# Mutating a minibinder against nitrogen regulatory protein P-II

The target was nitrogen regulatory protein P-II from a hydrothermal vent metagenome.

Target sequence: MKLIRCYTRAENLDNIREKLFEAGAPGMSVMDALGIGKPLSQVEATGSDDASYLPQFKKRIMIEVAVDDKDCDDLVATLAEVCRTGSLGDGKIFIIPLDDAVRVRTGERGTQSLY

Starting binder: SEEEDLSEETLAALRFIAKLALNGEMEVLTDDSGDVWLFIKKNGKLYVFEMSKDEFEKFKEMEEELKKQ

Predicted complex (target, then binder):
Amino acid sequence: MKLIRCYTRAENLDNIREKLFEAGAPGMSVMDALGIGKPLSQVEATGSDDASYLPQFKKRIMIEVAVDDKDCDDLVATLAEVCRTGSLGDGKIFIIPLDDAVRVRTGERGTQSLY
Amino acid sequence: SEEEDLSEETLAALRFIAKLALNGEMEVLTDDSGDVWLFIKKNGKLYVFEMSKDEFEKFKEMEEELKKQ
Repeated sequence: MKLIRCYTRAENLDNIREKLFEAGAPGMSVMDALGIGKPLSQVEATGSDDASYLPQFKKRIMIEVAVDDKDCDDLVATLAEVCRTGSLGDGKIFIIPLDDAVRVRTGERGTQSLY
Repeated sequence: SEEEDLSEETLAALRFIAKLALNGEMEVLTDDSGDVWLFIKKNGKLYVFEMSKDEFEKFKEMEEELKKQ
């Protein structure tokens, strides 16, 4: 079991929701996030002395999907395709191993609790 | 020489992050390049920071100093 954590531009939410549904994702959670990339990476933006570096947060979203190992690679590829522009700010996808999952309503454990 | 004369802007940012993380919930993830990602939940908001390994080490020093107060 894996937890897929996708951190990306907030404007990608609608496309992500659509593509994950089409790809058969069992569900997703979404959290609004405020983010700052590496301090040094912000300096290169324009050659201007833009203070976007110092506490100028960017609106982001974090999306989480818990899936069986066999489904992980396809969903990661789907998320990457939706989020990719080739520019800074496309985001990052983390793949986090899960020891177990439990469906609160039924007490079901493991991958069957995800679907 | 090879460490760690971080700019004043960077130091100010790291102090802000250290204060934000104080008594908050923090998760730390690293990638193969050694970059560090902080996920900080505080007051119902999620804050996400990407920094270098050297910046993270300085952040930890600042966080420890704040905890002593």

All structures and binding outcomes here were predicted computationally, not measured in an assay.

## The binder's sheet and first helix

Step 1 combined E27Y, F49L and E55M, and came out far behind the starting binder in the prediction. Binder Glu27 had formed a salt bridge with target Arg5, Phe49 had rested against target Ile36 and Phe57, and Glu55 had grazed target Leu40. The variant could not be placed reliably, so no new contacts showed which mutation mattered.

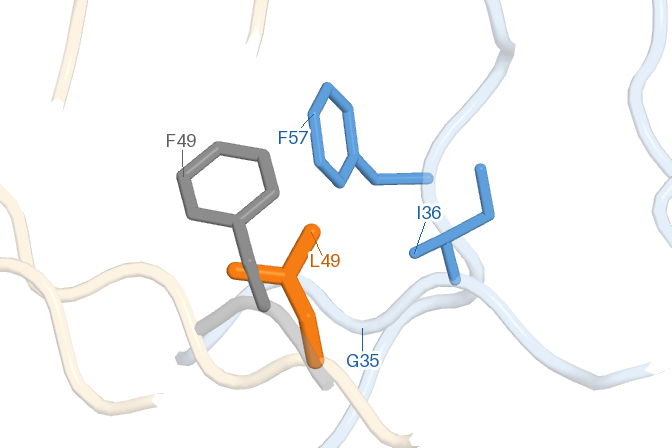
F49L with target Gly35, Ile36 and Phe57, showing the old side chain in gray, the new one in orange and target residues in blue. These views use one predicted model apiece and draw its polar contacts as dashes; the discussion ignores those that don't recur across predictions.

With E9W, F39W, V48F and E55D in step 2, the modelled interaction got much weaker, leaving no dependable complex. Binder Val48 had touched target Tyr7 while its backbone hydrogen-bonded to target Leu34 and Ile36, and binder Phe39 had covered target Arg5, Met62 and Phe94. Bulkier side chains may have forced the paired strands apart.

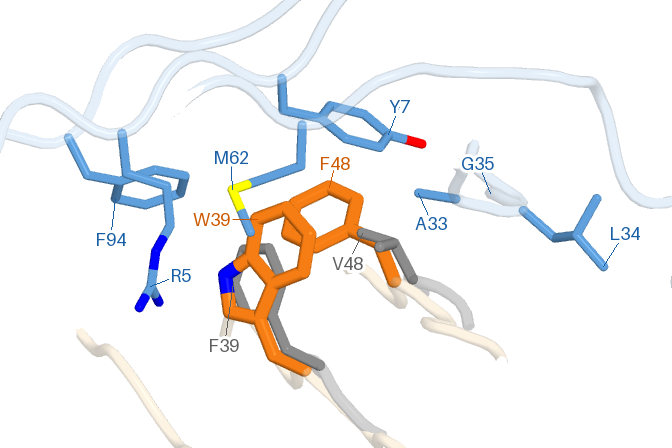
V48F and F39W with target residues including Arg5, Tyr7, Met62 and Phe94.

Step 3, A12R, K19R and E27S, was predicted to strengthen binding and became the parent sequence. On the binder's first helix, Arg12 reached target Tyr53 where alanine had made no lasting contact, and Arg19 brushed target Asp50. Binder Thr10 gained a hydrogen bond to the backbone of target Ser41, and binder Arg15 a salt bridge with target Asp50. These gains apparently outweighed the salt bridge to target Arg5 lost through E27S.

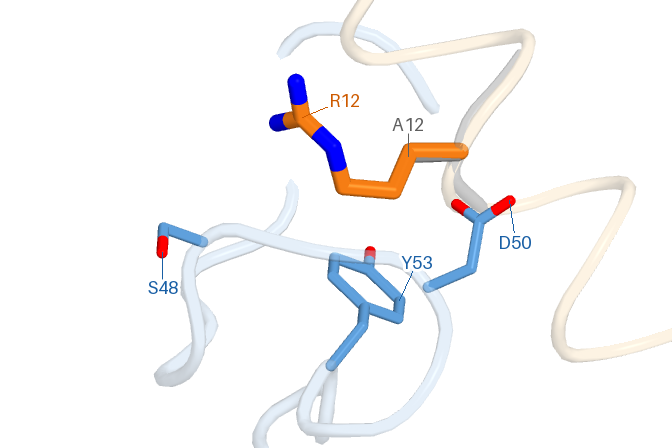
A12R with target Ser48, Asp50 and Tyr53, the old binder superimposed on the new pose.

## The paired strand and its hydrophobic neighbours

Step 4 introduced D35E, L46E and E55R, which were predicted to weaken binding greatly. Leu46, on the binder's third strand, had nestled among target Met31, Ala33 and Met62, where burying a carboxylate would probably be costly. D35E may also have disturbed a salt bridge to target Lys38, but the variant's placement was too uncertain to tell.

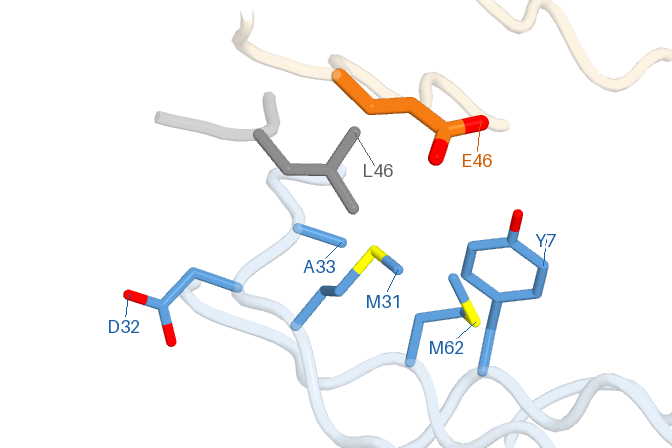
L46E with target residues including Met31, Ala33 and Met62.

F16I and E55W, in step 5, came out far behind in the prediction, with no settled binding mode. Binder Phe16 had lain against target Tyr53, Pro55 and Phe57, a cluster of rings that plausibly suited an aromatic partner better than a branched isoleucine. Alternatively, tryptophan may have crowded target Leu40, where binder Glu55 had rested.

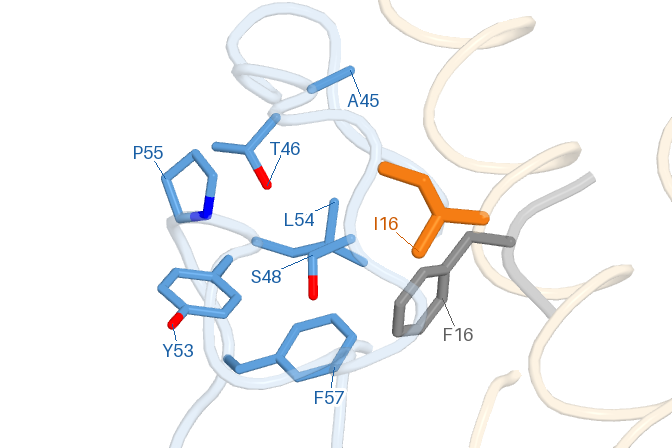
F16I with target residues including Tyr53, Pro55 and Phe57.

Step 6 brought R12W, F39W and V48K, and the modelled interaction became far weaker. No trustworthy complex emerged, but lysine would have put a charge where binder Val48 met the ring of target Tyr7. F39W had now appeared in two setbacks, each alongside a Val48 mutation, so its own effect stayed unknown.

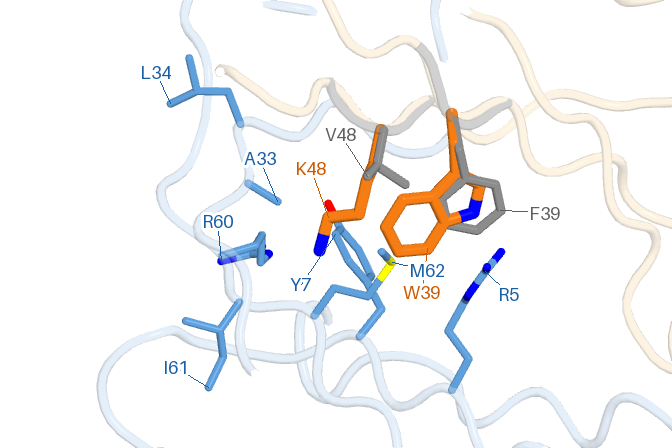
V48K and F39W, overlaid on the parent's pose, with target residues including Arg5, Tyr7 and Met62.

In step 7, L29F, F49L and E50D were predicted to weaken binding sharply, and the binder's position became uncertain. Binder Leu29 had contacted target Phe94, while binder Glu50 had run alongside target Gly37 and Lys38. As in step 1, leucine may have underfilled the space Phe49 occupied against target Ile36 and Phe57, though neither step isolated it.

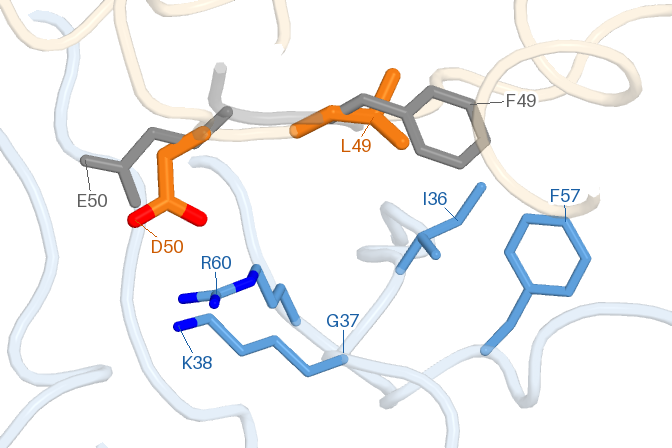
E50D and F49L with target residues including Ile36, Lys38 and Phe57.

The prediction put step 8, F16W, V48P and F49A, far behind the parent sequence. Proline lacks the amide hydrogen used in strand pairing, so it probably disrupted the backbone bonding of binder Val48 to the target. Alanine also removed the ring beside target Ile36 and Phe57. There was no credible complex to check either idea against.

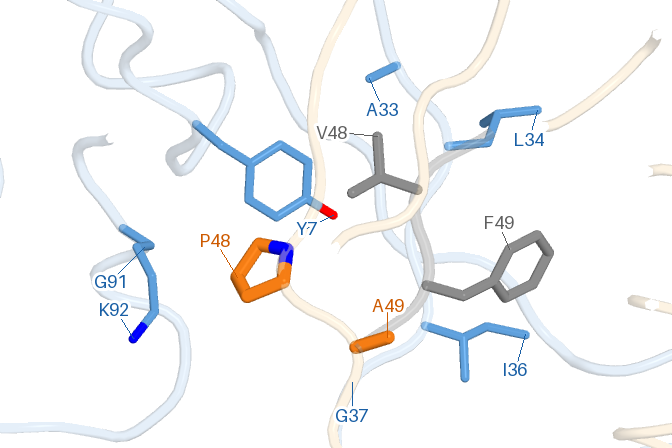
V48P and F49A, overlaid on the parent's pose, with target residues including Tyr7, Leu34 and Ile36.

Step 9 paired L46F with E50N, and the modelled interaction got much weaker, with no well-defined arrangement. Both binder positions had made backbone hydrogen bonds, to target Leu34 and Ile36 respectively. The new residues could in principle keep these, which suggested a side-chain problem, perhaps a rigid ring fitting poorly among target Met31, Ala33 and Met62.

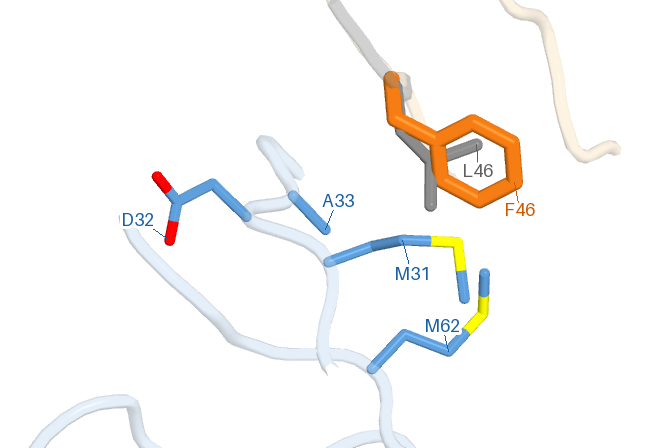
L46F with target Met31, Asp32, Ala33 and Met62.

## The target's long loop and the salt bridges

Step 10 made E9N and A13I, came out ahead in the prediction and was carried forward. Binder Ala13 had only skimmed target Leu40 and Tyr53, whereas Ile13 sat against target Leu40 and Pro55, plausibly filling a hydrophobic gap. Binder Asn9 kept glutamate's contact with target Ser41 and added hydrogen bonds to the target backbone at Ser41 and Val43. Either mutation could have helped, although binder Arg15 lost its packing against target Asp50.

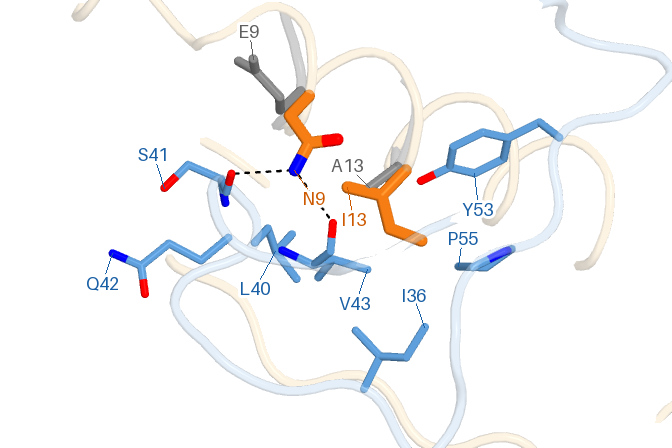
E9N and A13I with target residues including Leu40, Ser41, Val43 and Pro55.

R15M and D31N followed in step 11 and were predicted to weaken binding severely. Binder Arg15 had formed a salt bridge with target Asp50, and binder Asp31 with target Lys92. Neither neutral replacement kept a stable contact, and binder Arg12 lost its hydrogen bond to the backbone of target Gly47. At least one of the charge pairs probably mattered.

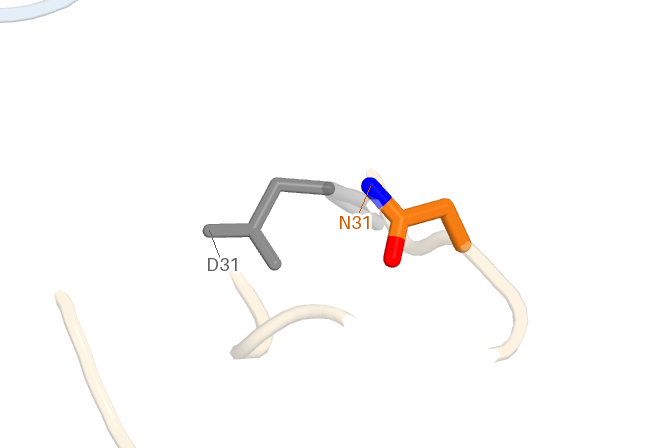
D31N, the old binder superimposed on the new pose, with no target residue near enough to draw.

Step 12, with R12Q, L29K, L46M and M51L, came out behind in the prediction. Binder Gln12 still met target Tyr53 but lacked arginine's hydrogen bonds to the target backbone at Gly47 and Asp49. Binder Met46 preserved the strand pairing but lost target Met62. Those losses may have outweighed the added reach of binder Lys29 to target Ile96; position 51 stayed peripheral.

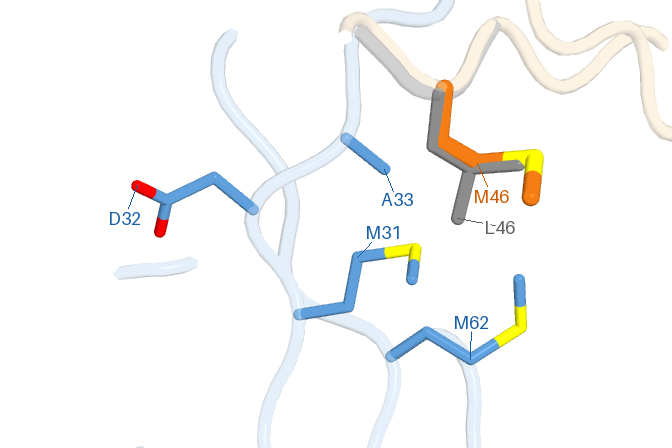
L46M with target Met31, Asp32, Ala33 and Met62.

After F16L, V48L and F49R in step 13, the modelled interaction was far weaker and its geometry unresolved. Binder Phe16 and Phe49 had both contacted target Phe57. Removing both rings while bringing a charge toward target Ile36 probably spoiled that hydrophobic patch, though V48L could have contributed.

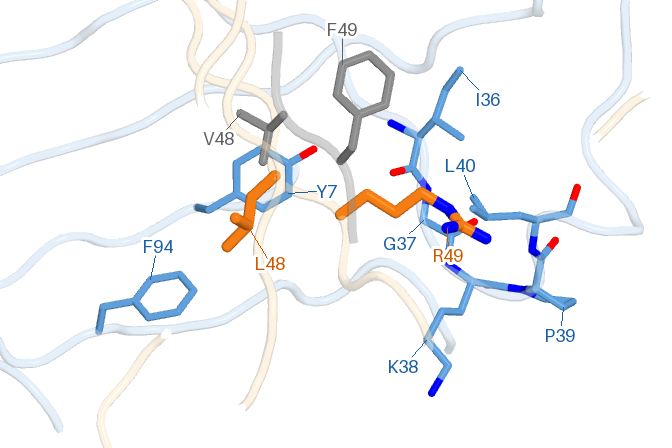
V48L and F49R, overlaid on the parent's pose, with target residues including Tyr7, Ile36 and Leu40.

## The face and margins of the sheet

Step 14 combined L6F, S27E, K41Q and K45Q; the modelled interaction got stronger, and this became the parent sequence. Restoring binder Glu27 recovered the salt bridge with target Arg5. Where neither lysine had held a contact, binder Gln45 lay against target Leu34 and Gln41 grazed target Met31. Binder Phe6 found no consistent partner. The salt bridge was a plausible contributor but was not tested alone.

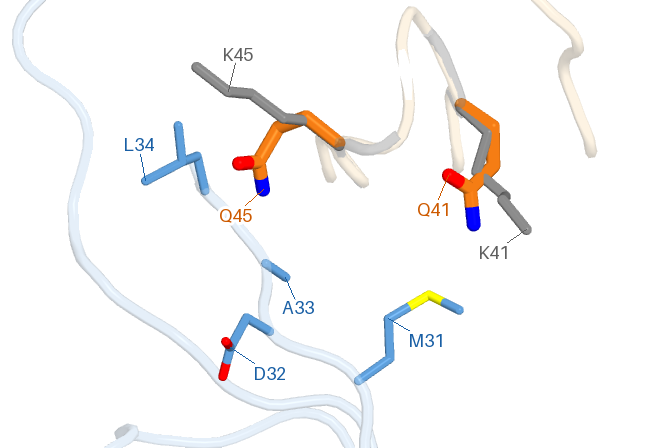
K45Q and K41Q with target Met31, Asp32, Ala33 and Leu34.

E27A, F49V and M51Q left step 15 far behind in the prediction. Binder Ala27 could not pair with target Arg5, and Val49 lost phenylalanine's contacts with target Ile36 and Phe57. The binder shifted, and its first helix gave up contacts with target Ser41, Gly47 and Pro55, suggesting that the sheet helped position the helix.

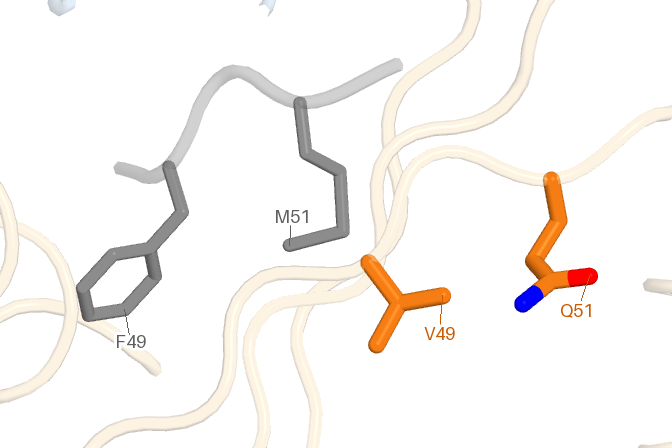
F49V and M51Q, the old binder superimposed on the new pose, with no target residue within drawing range.

Step 16 introduced N9I, D31W, W37I and L46K, which were predicted to weaken binding greatly. They removed the binder amide bonded to target Ser41, the charge paired with target Lys92 and the indole spanning target Tyr7, Lys92 and Phe94. Like step 4, they also put a charge at binder position 46. Without a reliable complex, these possible causes could not be separated.

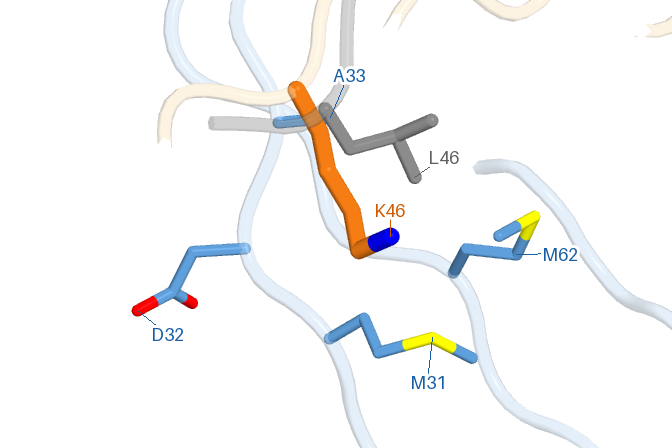
L46K with target Met31, Asp32, Ala33 and Met62.

With W37M and E55M in step 17, the modelled interaction got weaker. Binder Met37 retained target Tyr7 and Phe94 but not Lys92, which gained a salt bridge to binder Glu50. Binder Asp31 and Asp35 lost packing against target Lys92 and Lys38, respectively. Since binder Met55 still contacted target Leu40, losing the broad indole seemed the likelier cause.

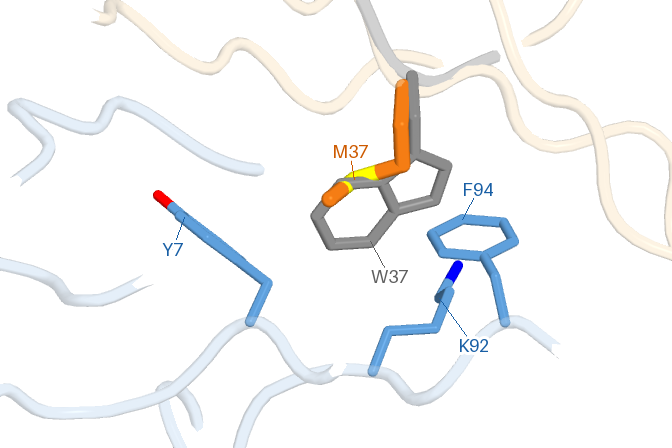
W37M with target Tyr7, Lys92 and Phe94.

Step 18, S7D, K58G and E63Y, came out about level in the prediction and was not kept. In a binder loop, Asp7 made fuller contact with target Ser41 than serine had, with no evident benefit. Positions 58 and 63, on the binder's second helix, had no persistent target contact before or after.

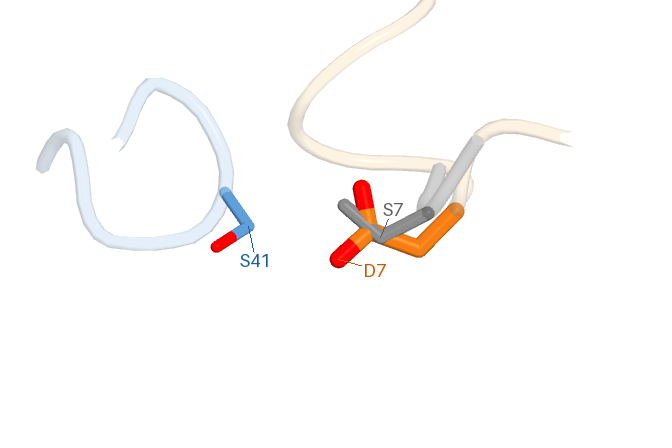
S7D with target Ser41.

## The whole interface

The best design came from step 14 and was far ahead of the start in the prediction. It carried L6F, E9N, A12R, A13I, K19R, K41Q and K45Q, with the original Glu27 restored.

Final binder: SEEEDFSENTLRILRFIARLALNGEMEVLTDDSGDVWLFIQKNGQLYVFEMSKDEFEKFKEMEEELKKQ

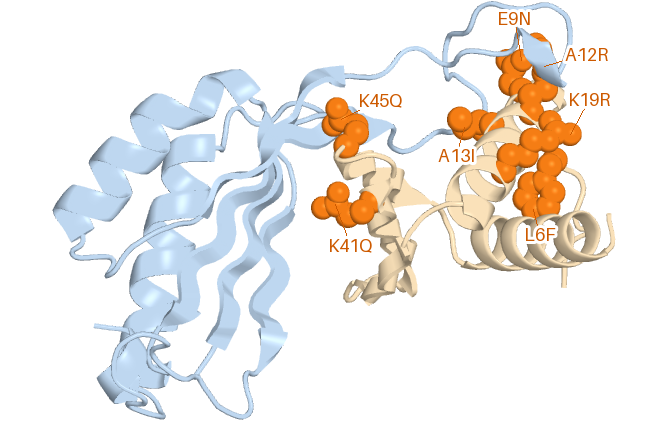
The final complex, with the target pale blue, the binder pale orange and side chains that differ from the start as orange spheres.

The predictions favored a binder strand pairing with target Leu34 and Ile36, with aliphatic Leu46 and Val48 and aromatic Phe49. Beside it, they favored keeping binder Trp37 and Phe39 over target Phe94, and acidic binder residues at 27, 31 and 35 opposite target Arg5, Lys92 and Lys38.

Against the target's long loop, they favored a binder helix offering hydrogen bonds from Asn9, Thr10 and Arg12, hydrophobic bulk from Ile13 and Phe16, and arginines at 15 and 19 for target Asp50.

They disfavored variants with charges or rings at binder positions 46 and 48, proline in that strand, lost aromatics at 16, 37 or 49, or neutral residues at both 15 and 31. Because every step changed several residues, each single-position preference remained an inference.